Editing a nanobody against 1,4-dihydroxy-2-naphthoyl-CoA hydrolase

The target is 1,4-dihydroxy-2-naphthoyl-CoA hydrolase from Arsenophonus: MIWQRPYTLEEINSWSKNSILSHLGIVMLSISDDTIEATMPVDQRTMQPFGLLHGGASVVLAESLGSIAGYLCTQGEQKVVGTEINASHIRPVSSGKVRGVCSAIHLGRRQQVWSIKIFDEQLKLSCICRLTTAII

The starting binder is a 117-residue nanobody: QLQLVESGGGLVQAGGSLRLSCTASGSTVSVGWFRQGPGKEREFVASITVDWSHTYYVDSVKGRFTISRDNAKNTLYLQMNSLKSEDTAVYYCAAYEALTRDYKQHWGKGTRVTVSS

Predicted complex (target, then binder):
């Protein structure tokens, strides 16, 4: 188990109130010993003007997952900030929801690296992301 | 390499039941069941979240099929009840590896389900 803080999904989701996460309908859905999973709707909140999931919305989902996961891997007054994110957009999504799954690539003393894969409802890969965070 | 092995297929009369199993050789994310009927494209059937708290089904199987997982055995199940002739297909499990940068989806060889009237 990689988490260094106590957690509940209810508490984690409460952190998203009045933020871009709640505006986009992002919900932290499940958490295992070493992964966290969230959903995001594909609708007018997250679509680009021509009816496809906005690539930037996928990046918000990935950043949110990695930042939450990163925070859960810290102790005390430590915090995390994102320092770099990249995304490869593999497949368009036009409806339903997407699911993002975040896994740790590296958990260092001062830096973390996260892998986020985003899937449509048929488990087709839509986006693959890597987030680097700094522990401050 | 991640390997996925399905089992539990067979011949069953309409209205009957079967339980499919899929055993994985390593850590997986986004694991689910798919099927391919005669002359049709492969379609999504069911999936389950990493902590088993949420399940997803294609509409045609809701209420009849149940997906579950046994982490101790690294095994995914599909309980198929009230089977219909349109459920006849080769059933596959599929998953992604947890930590690779490879975005390759891994597939089993499949298990055949035949529903006779």
């Amino acid at each position: 188990m990689i988490w260094q803080r106590p957690y509940t999904l209810e508490e984690i989701n409460s952190w998203s109130k009045n933020s871009i996460l709640s505006h986009l309908g992002i919900v932290m859905l499940s958490i295992s010993d070493d992964t966290i999973e969230a959903t995001m709707p594909v609708d007018q909140r997250t679509m680009q003007p021509f009816g496809l999931l906005h690539g930037g919305a996928s990046v918000v989902l990935a950043e949110s997952l990695g930042s939450i996961a990163g925070y859960l891997c810290t102790q005390g007054e430590q915090k995390v900030v994102g320092t770099e994110i990249n995304a490869s957009h593999i497949r368009p999504v036009s409806s339903g929801k997407v699911r993002g799954v975040c896994s740790a690539i590296h958990l260092g003393r001062r830096q973390q690296v996260w892998s986020i894969k985003i899937f449509d409802e048929q488990l087709k890969l839509s986006c693959i992301c890597r987030l680097t965070t700094a522990i401050i | 390499q991640l390997q996925l092995v399905e089992s539990g297929g067979g011949l069953v009369q309409a209205g009957g039941s079967l339980r499919l199993s899929c055993t994985a050789s390593g850590s997986t994310v986004s694991v689910g069941w798919f099927r391919q009927g005669p002359g049709k494209e492969r379609e999504f059937v069911a999936s389950i979240t990493v902590d088993w708290s949420h399940t997803y089904y294609v509409d045609s199987v809701k209420g009849r099929f149940t997906i579950s997982r046994d982490n101790a055995k690294n095994t995914l199940y599909l309980q198929m009840n009230s089977l219909k002739s349109e459920d006849t297909a080769v059933y596959y499990c599929a998953a992604y590896e947890a930590l690779t940068r490879d975005y390759k989806q891994h597939w089993g060889k499949g298990t055949r389900v035949t529903v006779s009237s």

The site lies mostly on the target's β-strands, with a neighbouring loop supplying Leu123 and Leu125. It mixes hydrophobic side chains, such as Phe119 and Ile128, with the charged Arg99, Lys117 and Arg130. Numbering runs sequentially along each chain, without an antibody scheme.

Every structure here is predicted, and every binding verdict is computed from those structures rather than measured. Each step edits the best design so far, called the parent.

1. Would swapping the parent for p.Gly32Ser + p.Ala98Val improve predicted binding? No, it's a large setback. Binder Gly32 only grazes target Leu123, and Ala98 grazes target Ser103 and Lys117. The variant cannot be placed reliably, perhaps because one of these spots has no room for a larger side chain.

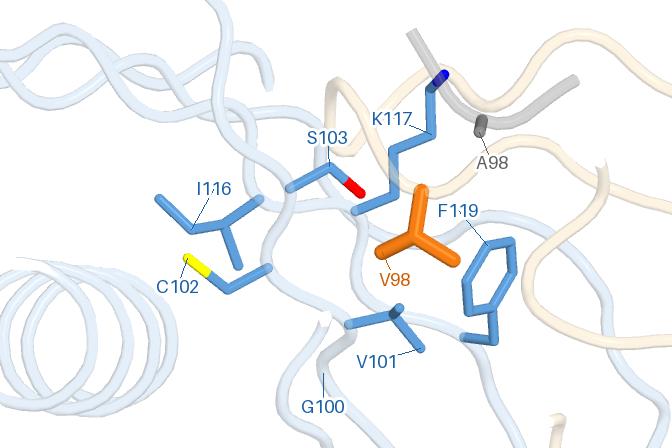
Here p.Ala98Val is overlaid on the parent's pose, with the old side chain gray, the new one orange, and target residues including Ser103 and Lys117 blue. Dashes in these pictures mark polar contacts in a single prediction; a bond that most other predictions lack is treated as absent in the text.

2. How is predicted binding affected by p.Tyr96Leu + p.Asp102Lys? Very negatively. Binder Tyr96 rests against target Phe119 and Leu125 and hydrogen-bonds to the latter's backbone, while Asp102 brushes target Lys117. Leucine cannot make that bond, and lysine brings a like charge. Either could explain why no convincing pose emerges.

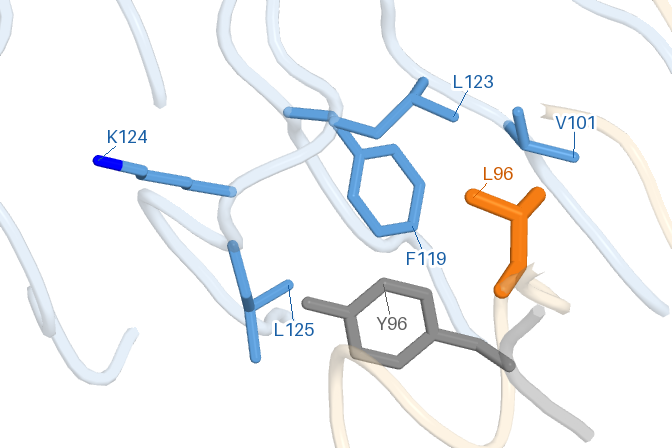
The p.Tyr96Leu edit is overlaid on the parent's pose beside target Phe119 and Leu125.

3. Would p.Tyr56Pro + p.Tyr96Ala make the binder better? Probably not; it looks far worse. The binder gives up two rings, Tyr56 against target Arg99 and Tyr96 against target Phe119 and Leu125, and its placement becomes uncertain. Proline may also distort the backbone.

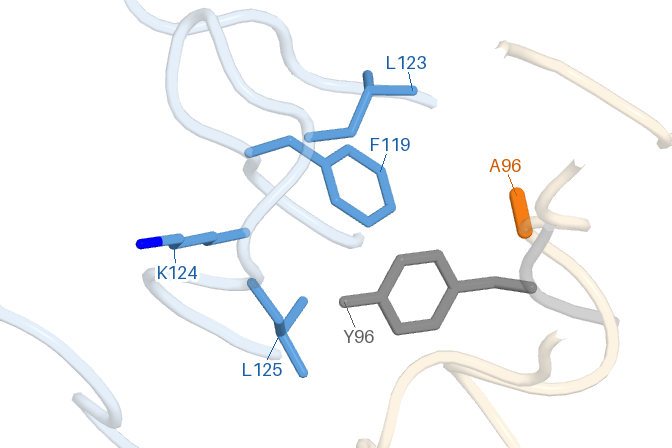
The p.Tyr96Ala edit is laid onto the parent's pose near target Phe119, Leu123 and Leu125.

4. Would trading the parent for p.Arg101Glu improve predicted binding? No, it's a lateral change. Binder Arg101 sits near the like-charged target Arg130, whereas glutamate forms a salt bridge with it. Binder Tyr96 also gains contact with target Lys117. The cost of stripping water from the paired charges may cancel the benefit, and the parent stays.

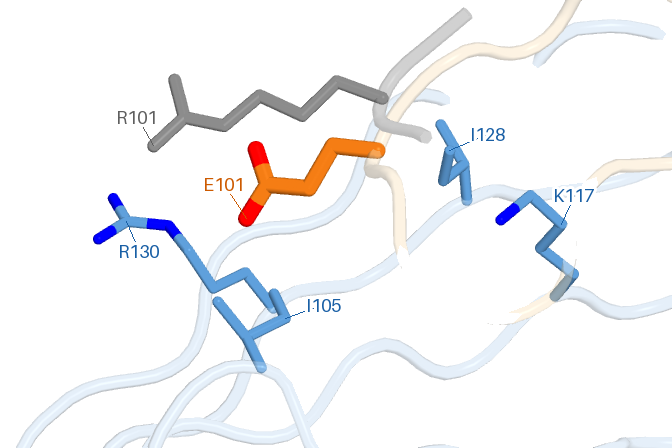
The p.Arg101Glu edit appears with target Ile105, Ile128 and Arg130.

5. What does p.Tyr56Phe + p.Asp102Ser do to modelled binding? It weakens it greatly. Phenylalanine keeps the ring that meets target Arg99 but drops the hydroxyl, and serine removes a negative charge near target Lys117. These modest edits leave no dependable pose, and the contacts don't reveal which is responsible.

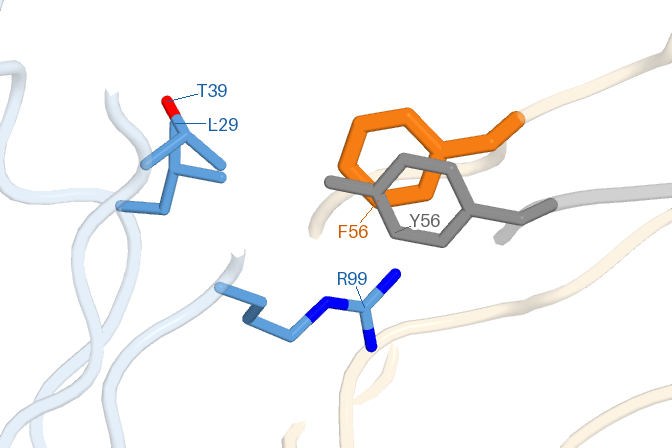
The p.Tyr56Phe edit is shown with target Leu29, Thr39 and Arg99.

6. Would p.Tyr56Ile + p.Gln105Ala give a better binder? Probably not; it looks much worse. Binder Gln105 hardly reaches target Leu123, while Tyr56 lies against target Arg99. The lost ring is the likelier culprit, though paired edits and an uncertain pose leave that unproven.

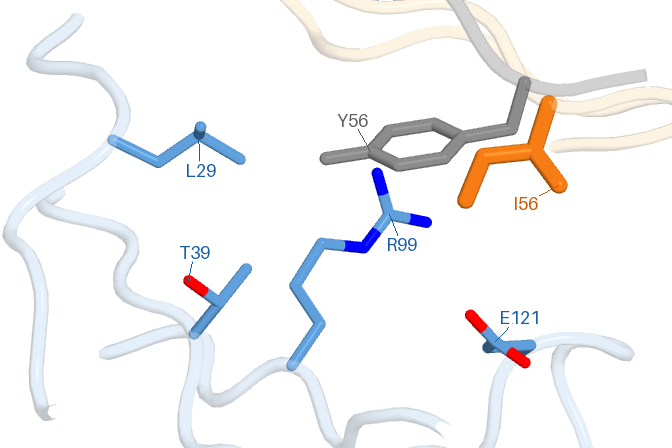
The p.Tyr56Ile edit appears beside target Leu29, Arg99 and Glu121.

7. Would replacing the parent with p.Arg101Leu + p.Tyr103Thr improve predicted binding? Yes, it's a large improvement. Where arginine faced a like charge, binder Leu101 nestles against target Ile105, Ser115, Ile128 and Arg130. Thr103 keeps tyrosine's contacts with target Leu125 and Ile128 and adds Ile90. New backbone hydrogen bonds join binder Leu99, Thr100 and Asp102 to target Ser103, Ser115 and Lys117, respectively, suggesting that the pair lets the whole loop settle closer. Both edits carry forward.

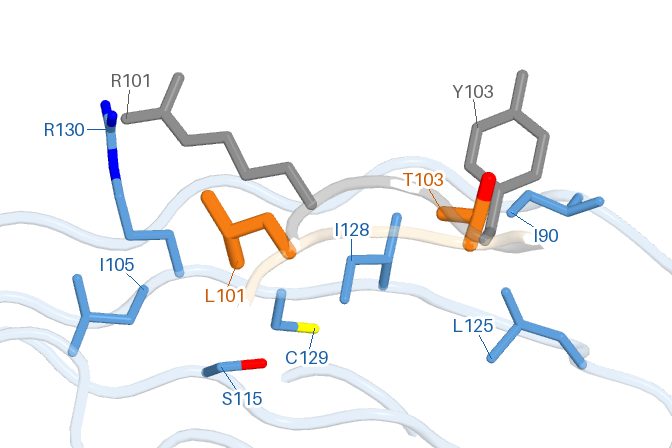
The p.Arg101Leu + p.Tyr103Thr edits are shown among target Ile90, Ile105, Ile128 and Arg130.

8. How is computed binding affected by p.Thr49Leu + p.Tyr96Arg? Very negatively. Binder Thr49 touches target Glu37, and Tyr96 lies against target Lys117, Phe119 and Leu125 while hydrogen-bonding to the loop's backbone. The variant finds no reliable pose. Arginine plausibly suits a hydrophobic patch beside a lysine poorly, though leucine could contribute.

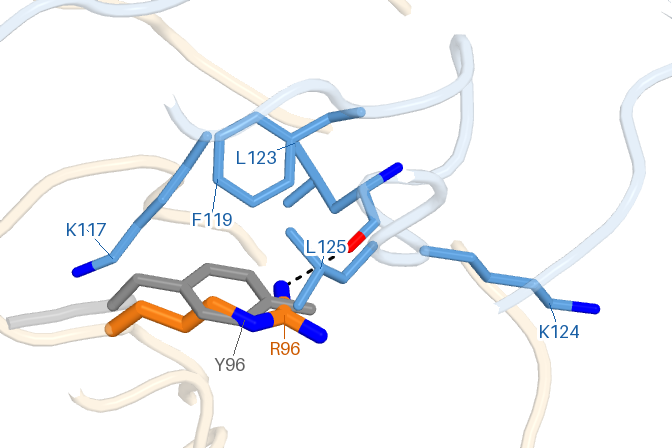
The p.Tyr96Arg edit appears with target Lys117, Phe119 and Leu125.

9. Would p.His54Tyr make the binder better? Probably not; it looks worse. Both rings contact target Leu29, but binder Val50 loses its contact with target Ser30 and its backbone hydrogen bond to Glu37. The edit seems to shift the surrounding loop.

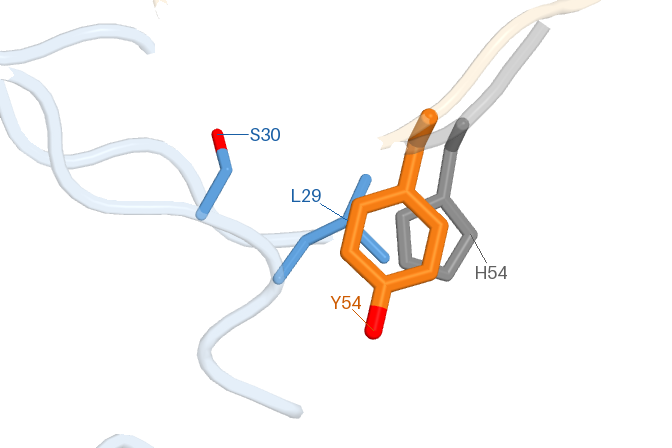
The p.His54Tyr edit is shown beside target Leu29 and Ser30.

10. Would switching to p.Gly32Pro + p.His54Asp improve predicted binding? No, it's a major setback. Proline restricts the backbone where glycine skims target Leu123, and aspartate puts a charge where histidine leans on target Leu29. Either might be why this binder cannot be placed with confidence.

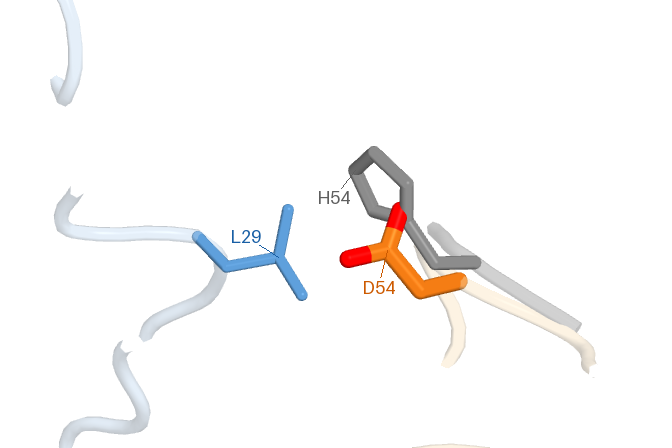
The p.His54Asp edit is overlaid on the parent's pose next to target Leu29.

11. How does modelled binding respond to p.Leu99Arg? Very positively. Binder position 99 keeps its backbone hydrogen bond to target Ser103, and arginine adds contact with target Ala104 and a salt bridge to Asp34. Its length and charge appear to reach partners that leucine cannot. This variant becomes the parent.

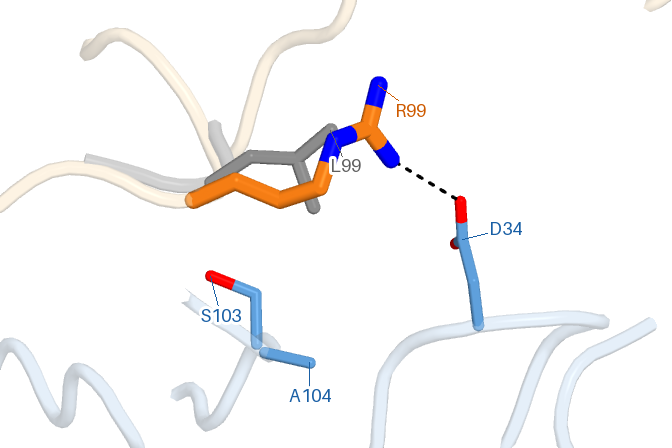
The p.Leu99Arg edit appears with target Asp34, Ser103 and Ala104.

12. Would p.Gly32Leu + p.Leu101Ile give a better binder? Probably not; it looks far worse. One edit adds bulk near target Leu123, and the other moves the branch point of a side chain fitted against target Ile105 and Ile128. No trustworthy pose results. Crowding at binder position 32 would fit steps 1 and 10, but isoleucine may share the blame.

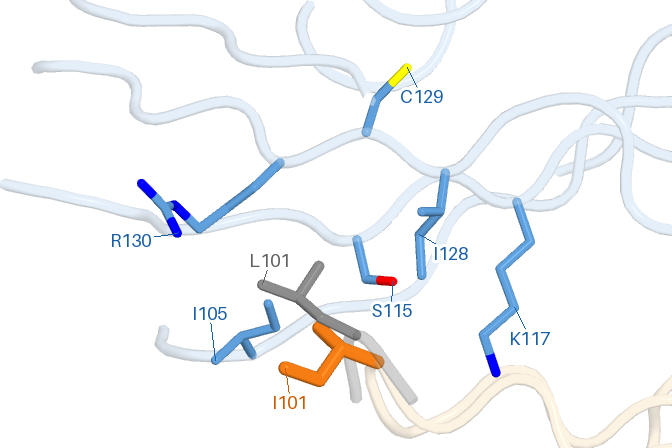
The p.Leu101Ile edit is shown among target Ile105, Ser115, Ile128 and Arg130.

13. Would exchanging the parent for p.Val29Tyr + p.Leu101Tyr improve predicted binding? No, it's a large setback. Binder Tyr29 keeps valine's contact with target Val101, adding Thr35 and a hydrogen bond to Asp34. However, Tyr101 lacks leucine's contact with target Ile128, and binder Val50 slips off target Ser30. A hydroxyl may be unwelcome in the largely hydrophobic patch, though neither edit is tested alone.

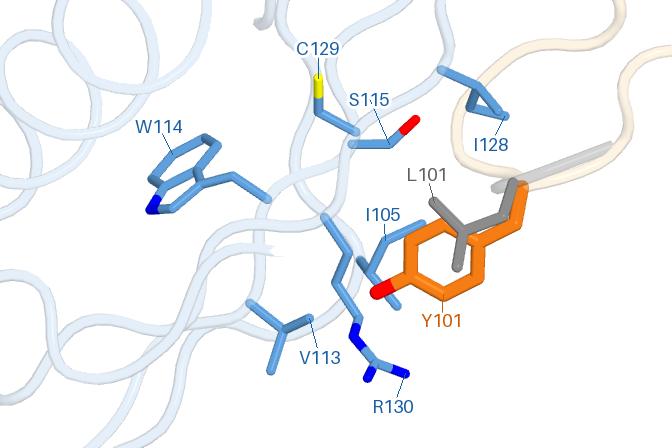
The p.Leu101Tyr edit appears with target Ile105, Ser115, Ile128 and Arg130.

14. How is predicted binding affected by p.Asp51Ala + p.His54Glu? Negatively. Binder Asp51 contacts target Ser30 and hydrogen-bonds to the Ile31 backbone, whereas alanine scarcely reaches them. Glu54 still meets target Leu29, and binder Ser53 gains a hydrogen bond to that residue's backbone, apparently too little to compensate.

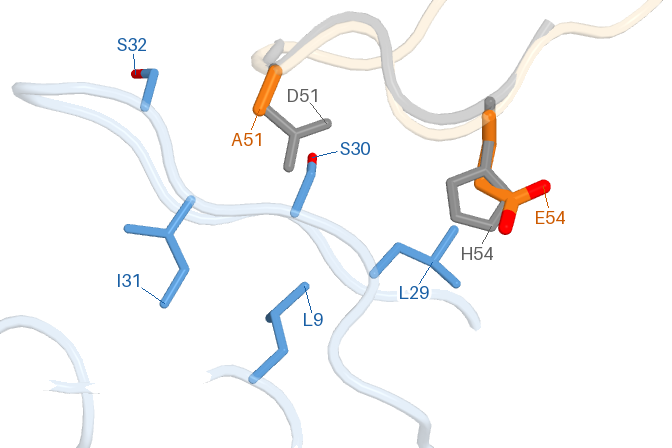
The p.Asp51Ala + p.His54Glu edits are shown along target Leu29, Ser30 and Ile31.

15. Would p.Leu101Phe + p.Thr103Val make the binder better? Probably not; it looks about unchanged. Binder Phe101 keeps leucine's partners and adds target Trp114, Val103 matches threonine's contacts, and Val50 picks up target Glu37. The surface seems to accept either pair, so the parent stays.

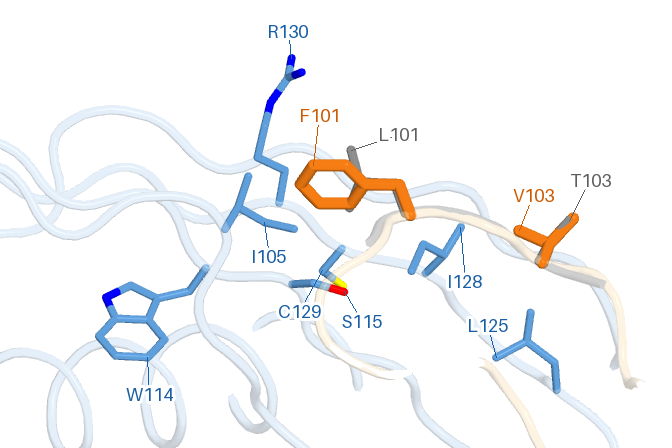
The p.Leu101Phe + p.Thr103Val edits appear with target Ile105, Trp114, Leu125 and Ile128.

16. Would swapping the parent for p.Ser30Ala + p.Val50Ala improve predicted binding? Yes, it's an improvement. Binder Ala30 keeps serine's contact with target Phe119 and may suit that nonpolar ring better. Ala50 gives up most of valine's packing and its backbone hydrogen bond to target Glu37. Binder Thr49 shifts from target Glu37 to Ser30, while binder Asp51 and Arg99 gain hydrogen bonds to target Ser30 and the Ala104 backbone, respectively. The credit can't be divided, and both edits are kept.

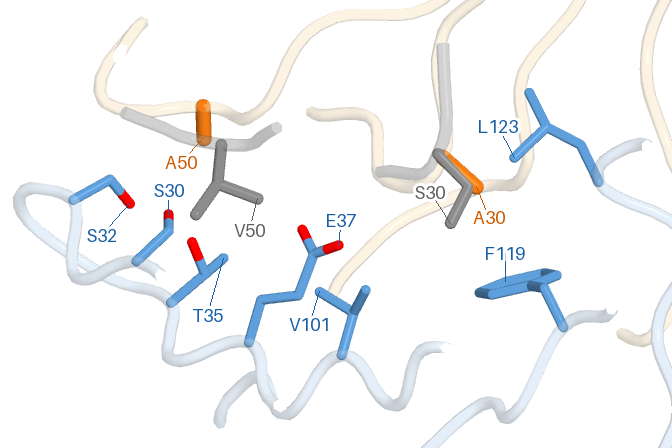
The p.Ser30Ala + p.Val50Ala edits are shown with target Ser30, Glu37 and Phe119.

The best design overall carries p.Ser30Ala + p.Val50Ala + p.Leu99Arg + p.Arg101Leu + p.Tyr103Thr. It has a confidently modelled interface and is predicted to bind far better than the start.

Its sequence is: QLQLVESGGGLVQAGGSLRLSCTASGSTVAVGWFRQGPGKEREFVASITADWSHTYYVDSVKGRFTISRDNAKNTLYLQMNSLKSEDTAVYYCAAYEARTLDTKQHWGKGTRVTVSS

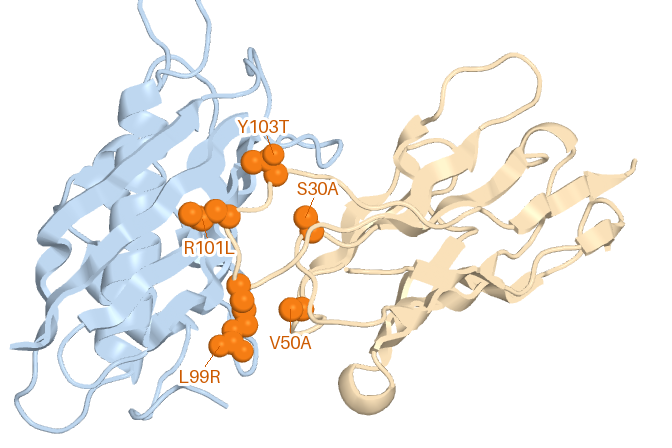
The whole final complex shows the target in pale blue, the binder in pale orange, and side chains that differ from the start as orange spheres.

So what does this target want? The predictions favor a binder loop, from 96 to 103, that lies close enough for backbone hydrogen bonds with target Ser103, Ser115 and Lys117. Within it, they favor tyrosine at 96 against target Phe119 and Leu125, and arginine at 99 against target Ala104, although its salt bridge is absent from the final model. A hydrophobic residue at 101 pairs well with a compact one at 103, either leucine with threonine or phenylalanine with valine.

Elsewhere, binder Phe34 and Phe44 cover target Leu123, Asp51 and His54 hold the target strand from Leu29 to Ile31, and Tyr56 lies on target Arg99. Alanines are favored together at binder positions 30 and 50.

The predictions argue against tyrosine at binder position 54 and, on the evidence of paired edits only, against enlarging Gly32, replacing Asp51, Tyr56 or Tyr96, or putting tyrosines at 29 and 101. An extra contact alone promises little here: the favored variants add contacts while keeping the long loop seated.